Interviewer: The target is a YhcG N-terminal domain-containing protein from Bacillota: MDEIYAIGKVICQRPEKGAAVAAAEFLQANFPDRTGFSPRNVRRMRDFYRTYENDQRLLRLAMKIGWTLNVVIMEAELTSVQRISCLQRAAAERLSKKKLLEIILNDAFAEKPIDEPDEIC

The starting binder is a nanobody: EVQLVESGGGLVQAGESLRLSCAASGSSGRPLFLGWYRQPPGKQREGVAAIILDEVSKYAESVKGRFAISKANAKNTVYLQMNSLRPEDTAVYYCKVTIGGVSYWGQGTQVTVSS

This is the structural model for those sequences.
Amino acid sequence: MDEIYAIGKVICQRPEKGAAVAAAEFLQANFPDRTGFSPRNVRRMRDFYRTYENDQRLLRLAMKIGWTLNVVIMEAELTSVQRISCLQRAAAERLSKKKLLEIILNDAFAEKPIDEPDEIC
Amino acid sequence: EVQLVESGGGLVQAGESLRLSCAASGSSGRPLFLGWYRQPPGKQREGVAAIILDEVSKYAESVKGRFAISKANAKNTVYLQMNSLRPEDTAVYYCKVTIGGVSYWGQGTQVTVSS
């Protein structure tokens, strides 16, 4: 997780369009034996840095769970309250991917009123 | 920019079948959530069928065994197969797709089931 955050930080510090694509090409060329450096996944690393750069408490929680769960949490449509709840529960209970997906699916299917969102995790 | 186009609605008789389609364009990301919702006349919009990452699915109790959600990955299209249609299934049907934490909605397609 530390490498993912560091890669995301470097990409965010570069204002030029296509910085994530350029970083993906560099990483693939220089680390050909490694996987996970697709342009899409490198953009996710940028988004991970942006999400947590100003909240060290939440960053510590996100660092306790794997990349796969962090991607699900970032790519689901969650409020800030729901994201905090998901991070806390995932870290404390060691949630499986399937269990996290079930929780998110059930909430999205219900289409609850936005003005009074409940915690989902 | 993501755009969703729904099709396949229409007028049918009770007991007949329809297949709804929702084609996504302009996406650069993998969809997390794919769902179908409907709004019956004078009622609130309700969930019908949904799938997340091709791993977990859910159906409204009123449609279980009659409706099936599926996805054609090569065409970036989600389907709703609706069998044994009833007058109570009459509604505007909407698809919803969540990509990168943002949800997109289709325009809606009318399904009308007559006795």

Numbering each chain sequentially, without an antibody scheme, how does the nanobody sit?

Designer: Its CDR2 region, including Ala50, Ile52, Leu53, Val56 and Lys58, covers a hydrophobic helix face formed by the target's Leu101, Ile104, Leu105 and Phe109. Phe33 of CDR1 joins in, and framework Tyr37 hydrogen-bonds to the backbone of target Ala108. In CDR3, Gly101 and Ser103 hydrogen-bond to target Glu75 and Glu77. All structures and outcomes here are computed predictions, with nothing measured in a lab.

Interviewer: What does Leu32Phe do in CDR1?

Designer: It ranks about level with the start. Leucine rests against target Ala76, while the larger ring also reaches Val72, Glu75 and Leu101. The binder's Leu53 loses its contact with Leu101, however, which may cancel the gain. Leucine stays.

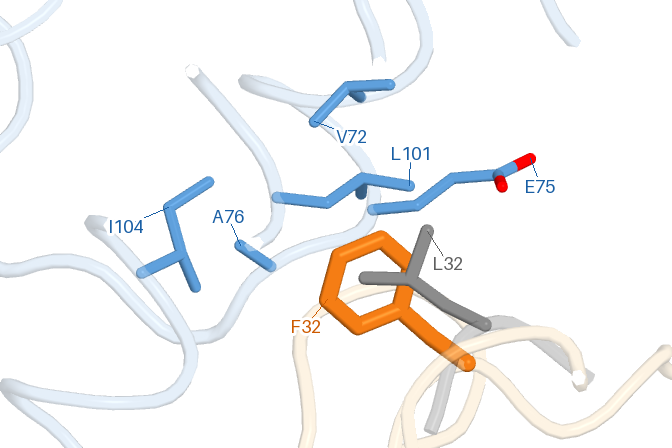
Leu32Phe, with the old side chain gray, the new one orange, and target residues including Val72, Glu75, Ala76 and Leu101 blue. Each close-up shows one of several predicted models, with close polar atoms joined by dashes; the description keeps to bonds found in a majority of the models.

Interviewer: And Leu53Ile, in CDR2?

Designer: That candidate ranks lower. Both isomers lie against target Leu101, so the contacts don't explain the difference.

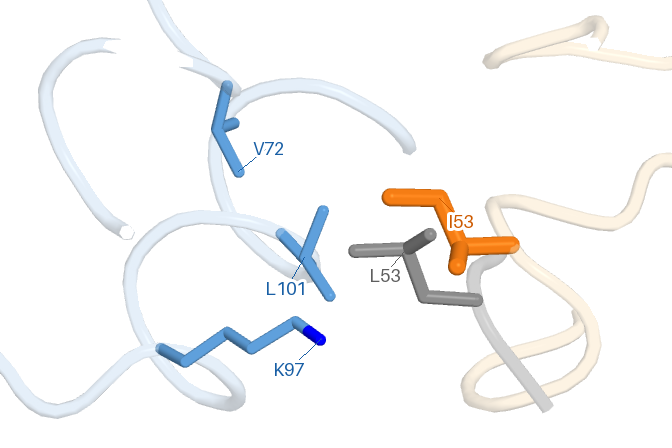
Leu53Ile with target Val72, Lys97 and Leu101.

Interviewer: How about Arg30Asn in CDR1?

Designer: Predicted binding is essentially unchanged. Arginine only grazes target Arg40, and neutral asparagine settles against it without evident benefit.

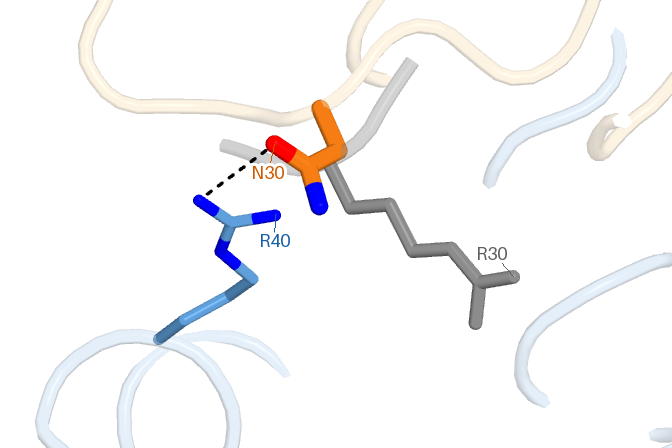
Arg30Asn with target Arg40.

Interviewer: What happens with Thr98Arg in CDR3?

Designer: It is predicted to weaken binding. Threonine skims target Glu75 and Glu77, while arginine brushes Glu77, Ala108 and Glu111. The binder gains contacts with target Phe109 and Leu101, but its Gly101 and Ser103 lose their hydrogen bonds, suggesting that the long side chain displaces CDR3.

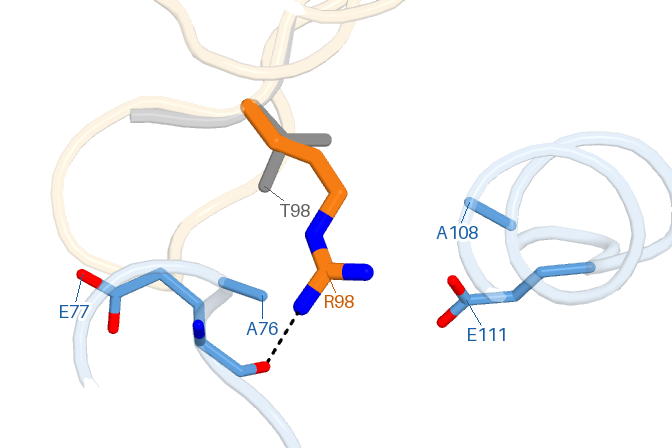
Thr98Arg with target Ala76, Glu77, Ala108 and Glu111, the old binder laid onto the new pose.

Interviewer: What about Phe33Tyr/Lys58Gly, spanning CDR1 and CDR2?

Designer: The pair ranks far lower, and no reliable bound arrangement emerges. Originally both residues touch target Leu105, with Phe33 also on Ala108 and Lys58 on Phe109. Burying a hydroxyl or removing lysine's hydrocarbon stem could each hurt on this greasy surface, but their effects can't be separated.

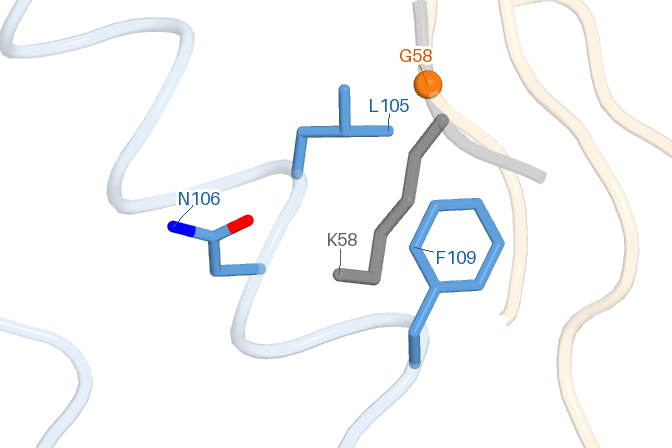
Lys58Gly with target Leu105, Asn106 and Phe109.

Interviewer: And Ile51Met/Ile52Leu, within CDR2?

Designer: Together they are predicted to impair binding. Position 51 still hardly meets target Leu105, and position 52 still covers Leu101, Ile104 and Leu105. Side-chain shape may matter, though the contacts show no clear cause.

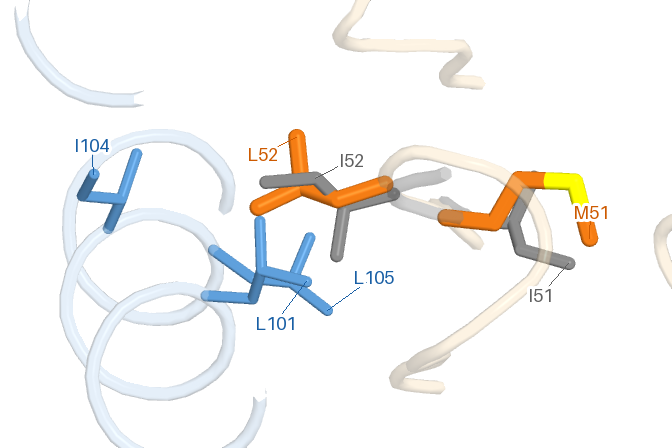
Ile51Met/Ile52Leu with target Leu101, Ile104 and Leu105.

Interviewer: How does Arg30Ser fare?

Designer: It ranks about the same. Serine, like arginine, makes only glancing contact with target Arg40. Alongside the asparagine result, this suggests the side chain matters little.

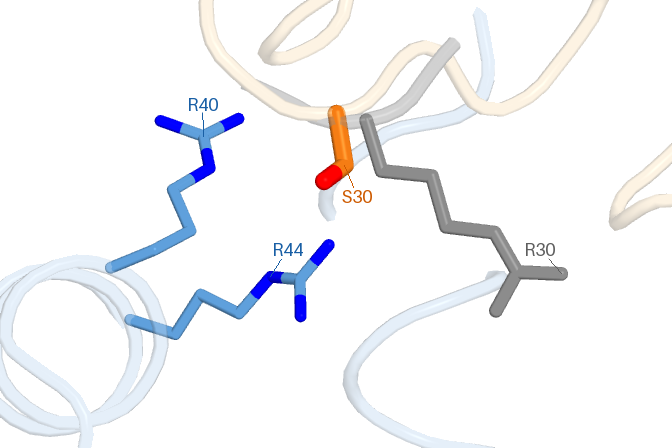
Arg30Ser with target Arg40 and Arg44.

Interviewer: What of Ser28Asn/Gly100Asp, in CDR1 and CDR3?

Designer: The ranking hardly moves, so the start remains the running best. Position 28 stays at the fringe of target Arg40. Where glycine grazes target Met74 and Glu75, aspartate forms a salt bridge with Arg40 but sits near the negative Glu75. Attraction and repulsion may offset each other.

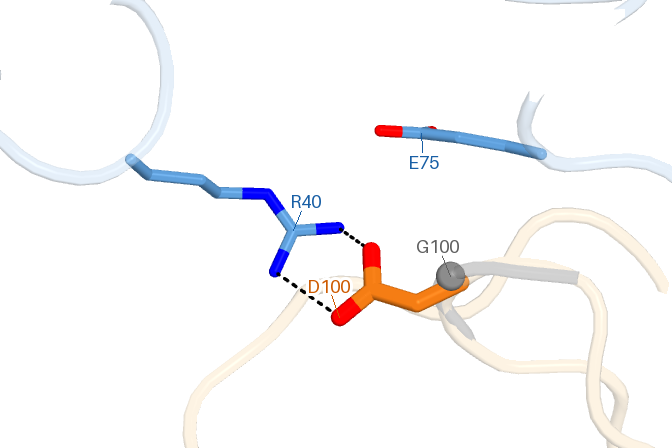
Gly100Asp with target Arg40 and Glu75.

Interviewer: And Thr98Tyr?

Designer: It is predicted to weaken binding greatly. Threonine fits lightly beside target Glu75 and Glu77, whereas the tyrosine candidate cannot be placed with confidence. Since arginine also ranks lower, space here is probably limited.

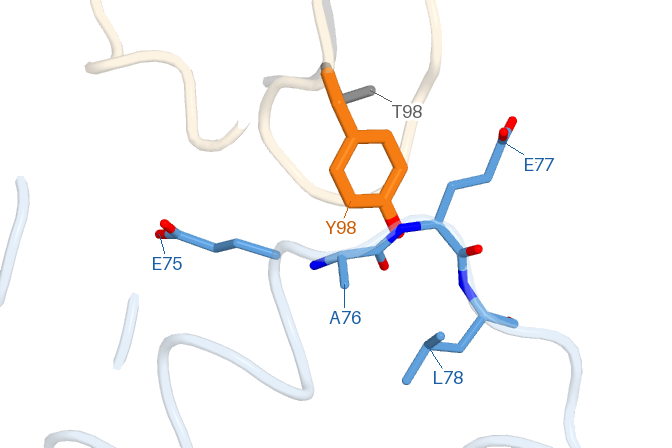
Thr98Tyr laid onto the earlier design's pose, with target Glu75, Ala76, Glu77 and Leu78.

Interviewer: What does Gly29Asp/Ser103Gly do, in CDR1 and CDR3?

Designer: It ranks higher and becomes the running best. Gly29 scarcely reaches target Arg40, but aspartate lies against it and forms salt bridges with both Arg40 and Arg43, complementing that positive patch. Gly103 holds target Glu77 through a backbone hydrogen bond. The binder's Lys96 also gains a salt bridge to Glu77, and its Thr98 settles onto Ala76 and Glu77. Either substitution, or both, could be responsible.

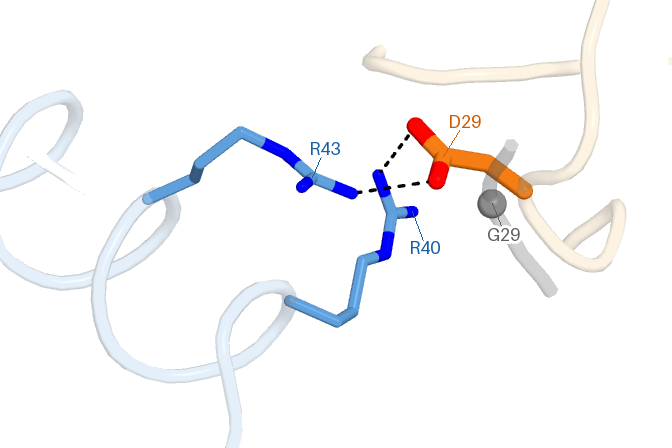
Gly29Asp with target Arg40 and Arg43.

Interviewer: On that background, what about Gly100Asn?

Designer: It is predicted to strengthen binding, and is carried forward too. Glycine's faint contacts with target Met74 and Glu75 give way to a hydrogen bond with Arg40, and the binder's Leu32 now meets Glu75. A neutral amide plausibly engages the arginine without repelling the glutamate, although the earlier aspartate candidate differs at other positions too.

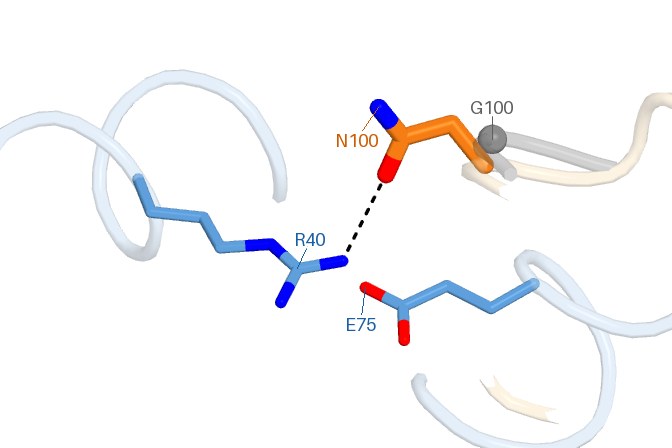
Gly100Asn with target Arg40 and Glu75.

Interviewer: How does Lys58Tyr/Gly101Arg compare, in CDR2 and CDR3?

Designer: It ranks far below the running best, with no dependable pose. Beforehand, Lys58 lies across target Leu105 and Phe109, and Gly101 pairs backbone to backbone with Glu75. Arginine might disturb that close approach, or tyrosine might fit the helix poorly.

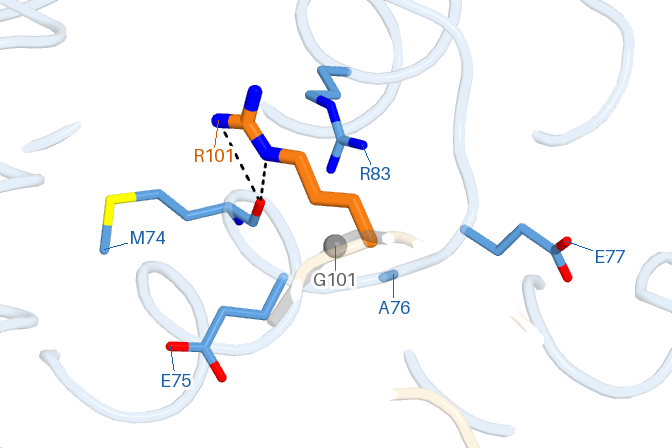
Gly101Arg with target Met74, Glu75, Ala76, Glu77 and Arg83.

Interviewer: And Leu32Trp/Gly103Phe?

Designer: That is predicted to impair binding severely. Tryptophan keeps leucine's contacts with target Glu75 and Ala76 and adds Ile104. But position 103 loses its bond to Glu77 and finds no stable partner, while the binder's Asp29 loses both salt bridges. The added bulk may shift the nanobody off its polar anchors.

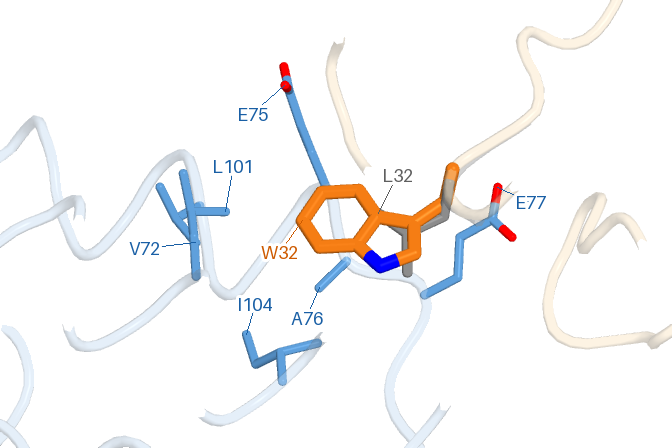
Leu32Trp with target residues including Glu75, Ala76 and Ile104, the old binder laid onto the new pose.

Interviewer: What happens with Glu55Ile in CDR2?

Designer: It comes out about even and isn't kept. Glutamate forms a salt bridge with target Lys97 and touches Leu101. Isoleucine rests against Lys97, Lys98 and Leu101, and the binder's Val56 picks up the latter two. Nonpolar contact seems to compensate for the lost charge pair.

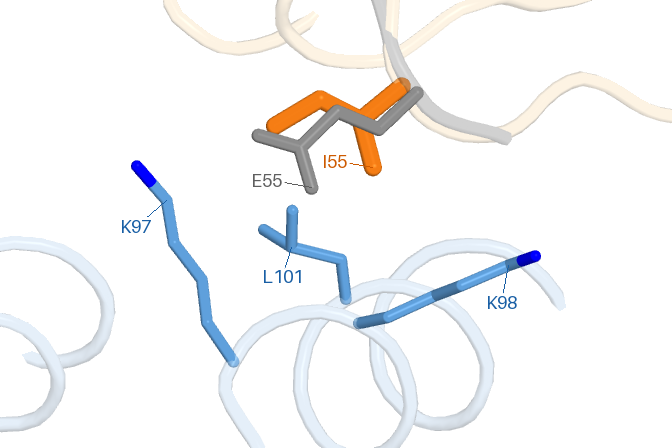
Glu55Ile with target Lys97, Lys98 and Leu101.

Interviewer: And nearby Ser57Thr?

Designer: There is no appreciable change in rank. Either side chain only skirts target Leu105. A salt bridge between framework Arg45 and target Glu111 disappears, apparently at little cost.

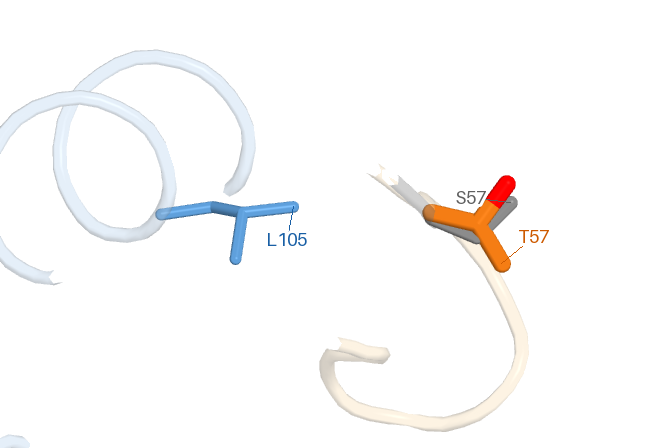
Ser57Thr with target Leu105.

Interviewer: What about Ala50Phe/Ile51Leu, also in CDR2?

Designer: This candidate ranks lower. Alanine touches target Phe109, and phenylalanine adds Leu105 and Ala108, while position 51 remains peripheral. However, the binder's Phe33 and Tyr37 lose their hold on Ala108, and its Arg45 loses the salt bridge. The ring may be crowding out its neighbors.

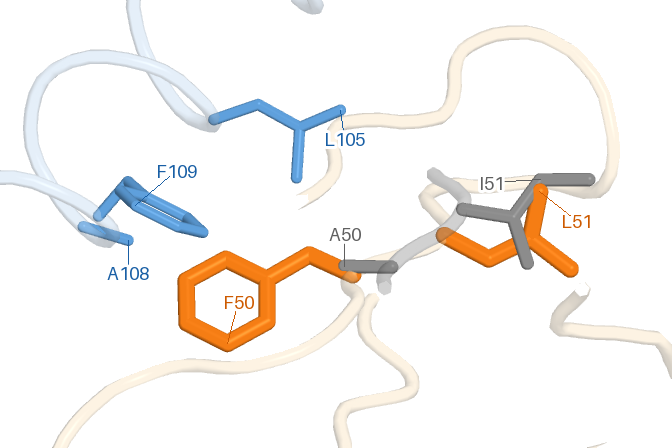
Ala50Phe/Ile51Leu with target Leu105, Ala108 and Phe109.

Interviewer: How does Asn100Trp do?

Designer: It is predicted to weaken binding. Tryptophan spreads over target Arg40, Arg43, Arg44 and Glu75, but gives up asparagine's hydrogen bond, and the binder's Asp29 no longer nestles against Arg40. A well-placed polar group appears to be worth more here than broad coverage.

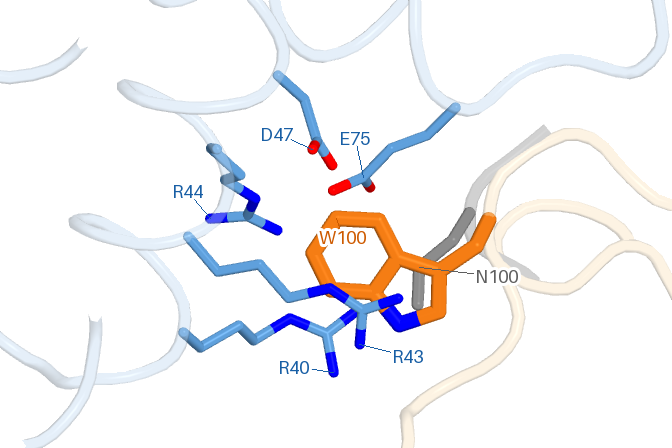
Asn100Trp with target Arg40, Arg43, Arg44, Asp47 and Glu75.

Interviewer: And Asp29Ser/Asn100Lys?

Designer: The pair ranks lower. Serine loses the salt bridges to target Arg40 and Arg43, and lysine loses the hydrogen bond to Arg40, merely brushing Glu75. The binder's Leu32 also lets go of Glu75, and its Arg45 of Glu111. Removing an acid while adding a base probably suits the arginine patch poorly.

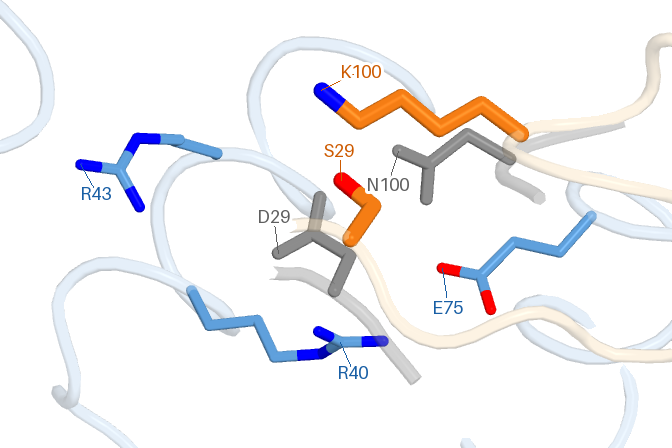
Asp29Ser/Asn100Lys with target Arg40, Arg43 and Glu75.

Interviewer: What does Gly101Asp/Gly103Asp do in CDR3?

Designer: It ranks far lower, leaving no trustworthy model of the complex. The glycines make backbone hydrogen bonds to target Glu75 and Glu77. Aspartates would bring bulk and negative charge to that acidic stretch, a likely source of repulsion.

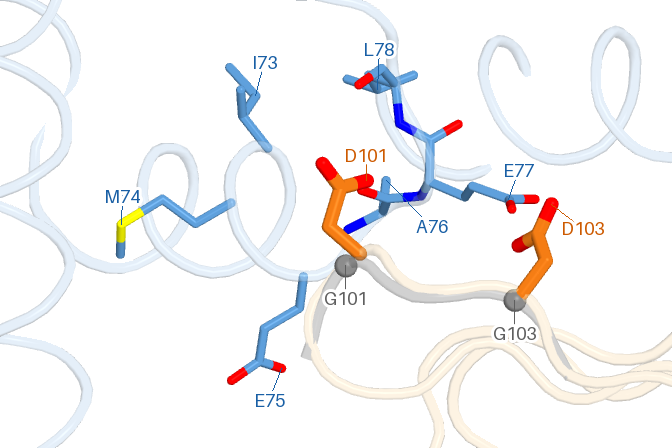
Gly101Asp/Gly103Asp laid onto the earlier design's pose, with target Ile73 through Leu78.

Interviewer: Which design ranks highest overall?

Designer: The one carrying Gly29Asp/Gly100Asn/Ser103Gly, which outranks the start and has a confidently predicted interface: EVQLVESGGGLVQAGESLRLSCAASGSSDRPLFLGWYRQPPGKQREGVAAIILDEVSKYAESVKGRFAISKANAKNTVYLQMNSLRPEDTAVYYCKVTINGVGYWGQGTQVTVSS

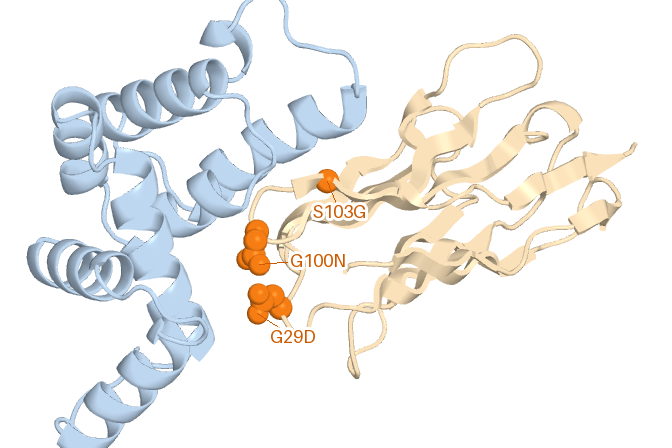
The final complex, with the target pale blue, the binder pale orange and side chains that differ from the start as orange spheres.

Interviewer: So what does this target want from a binder?

Designer: The predictions favor covering its hydrophobic helix with the nanobody's original Phe33, Ala50, Ile52, Leu53, Val56 and Lys58, supported by Tyr37's hydrogen bond. Even an isomer swap can cost there, though binder positions 55 and 57 tolerate the substitutions tried, as does 30 in CDR1.

Facing the target's Arg40 and Arg43, they favor an acid at binder position 29 and a neutral hydrogen-bonding side chain at 100. Along the target's Glu75 to Glu77, they favor a compact CDR3, with threonine at 98, glycines at 101 and 103, and Lys96 supplying the opposite charge.

They argue against bulk at 98 and 100 and, judging only from paired substitutions, against large residues at 50 and large or acidic ones at 101 and 103. Extra contact is not expected to help when it displaces existing hydrogen bonds and salt bridges around the target's arginines, its acidic stretch or Ala108.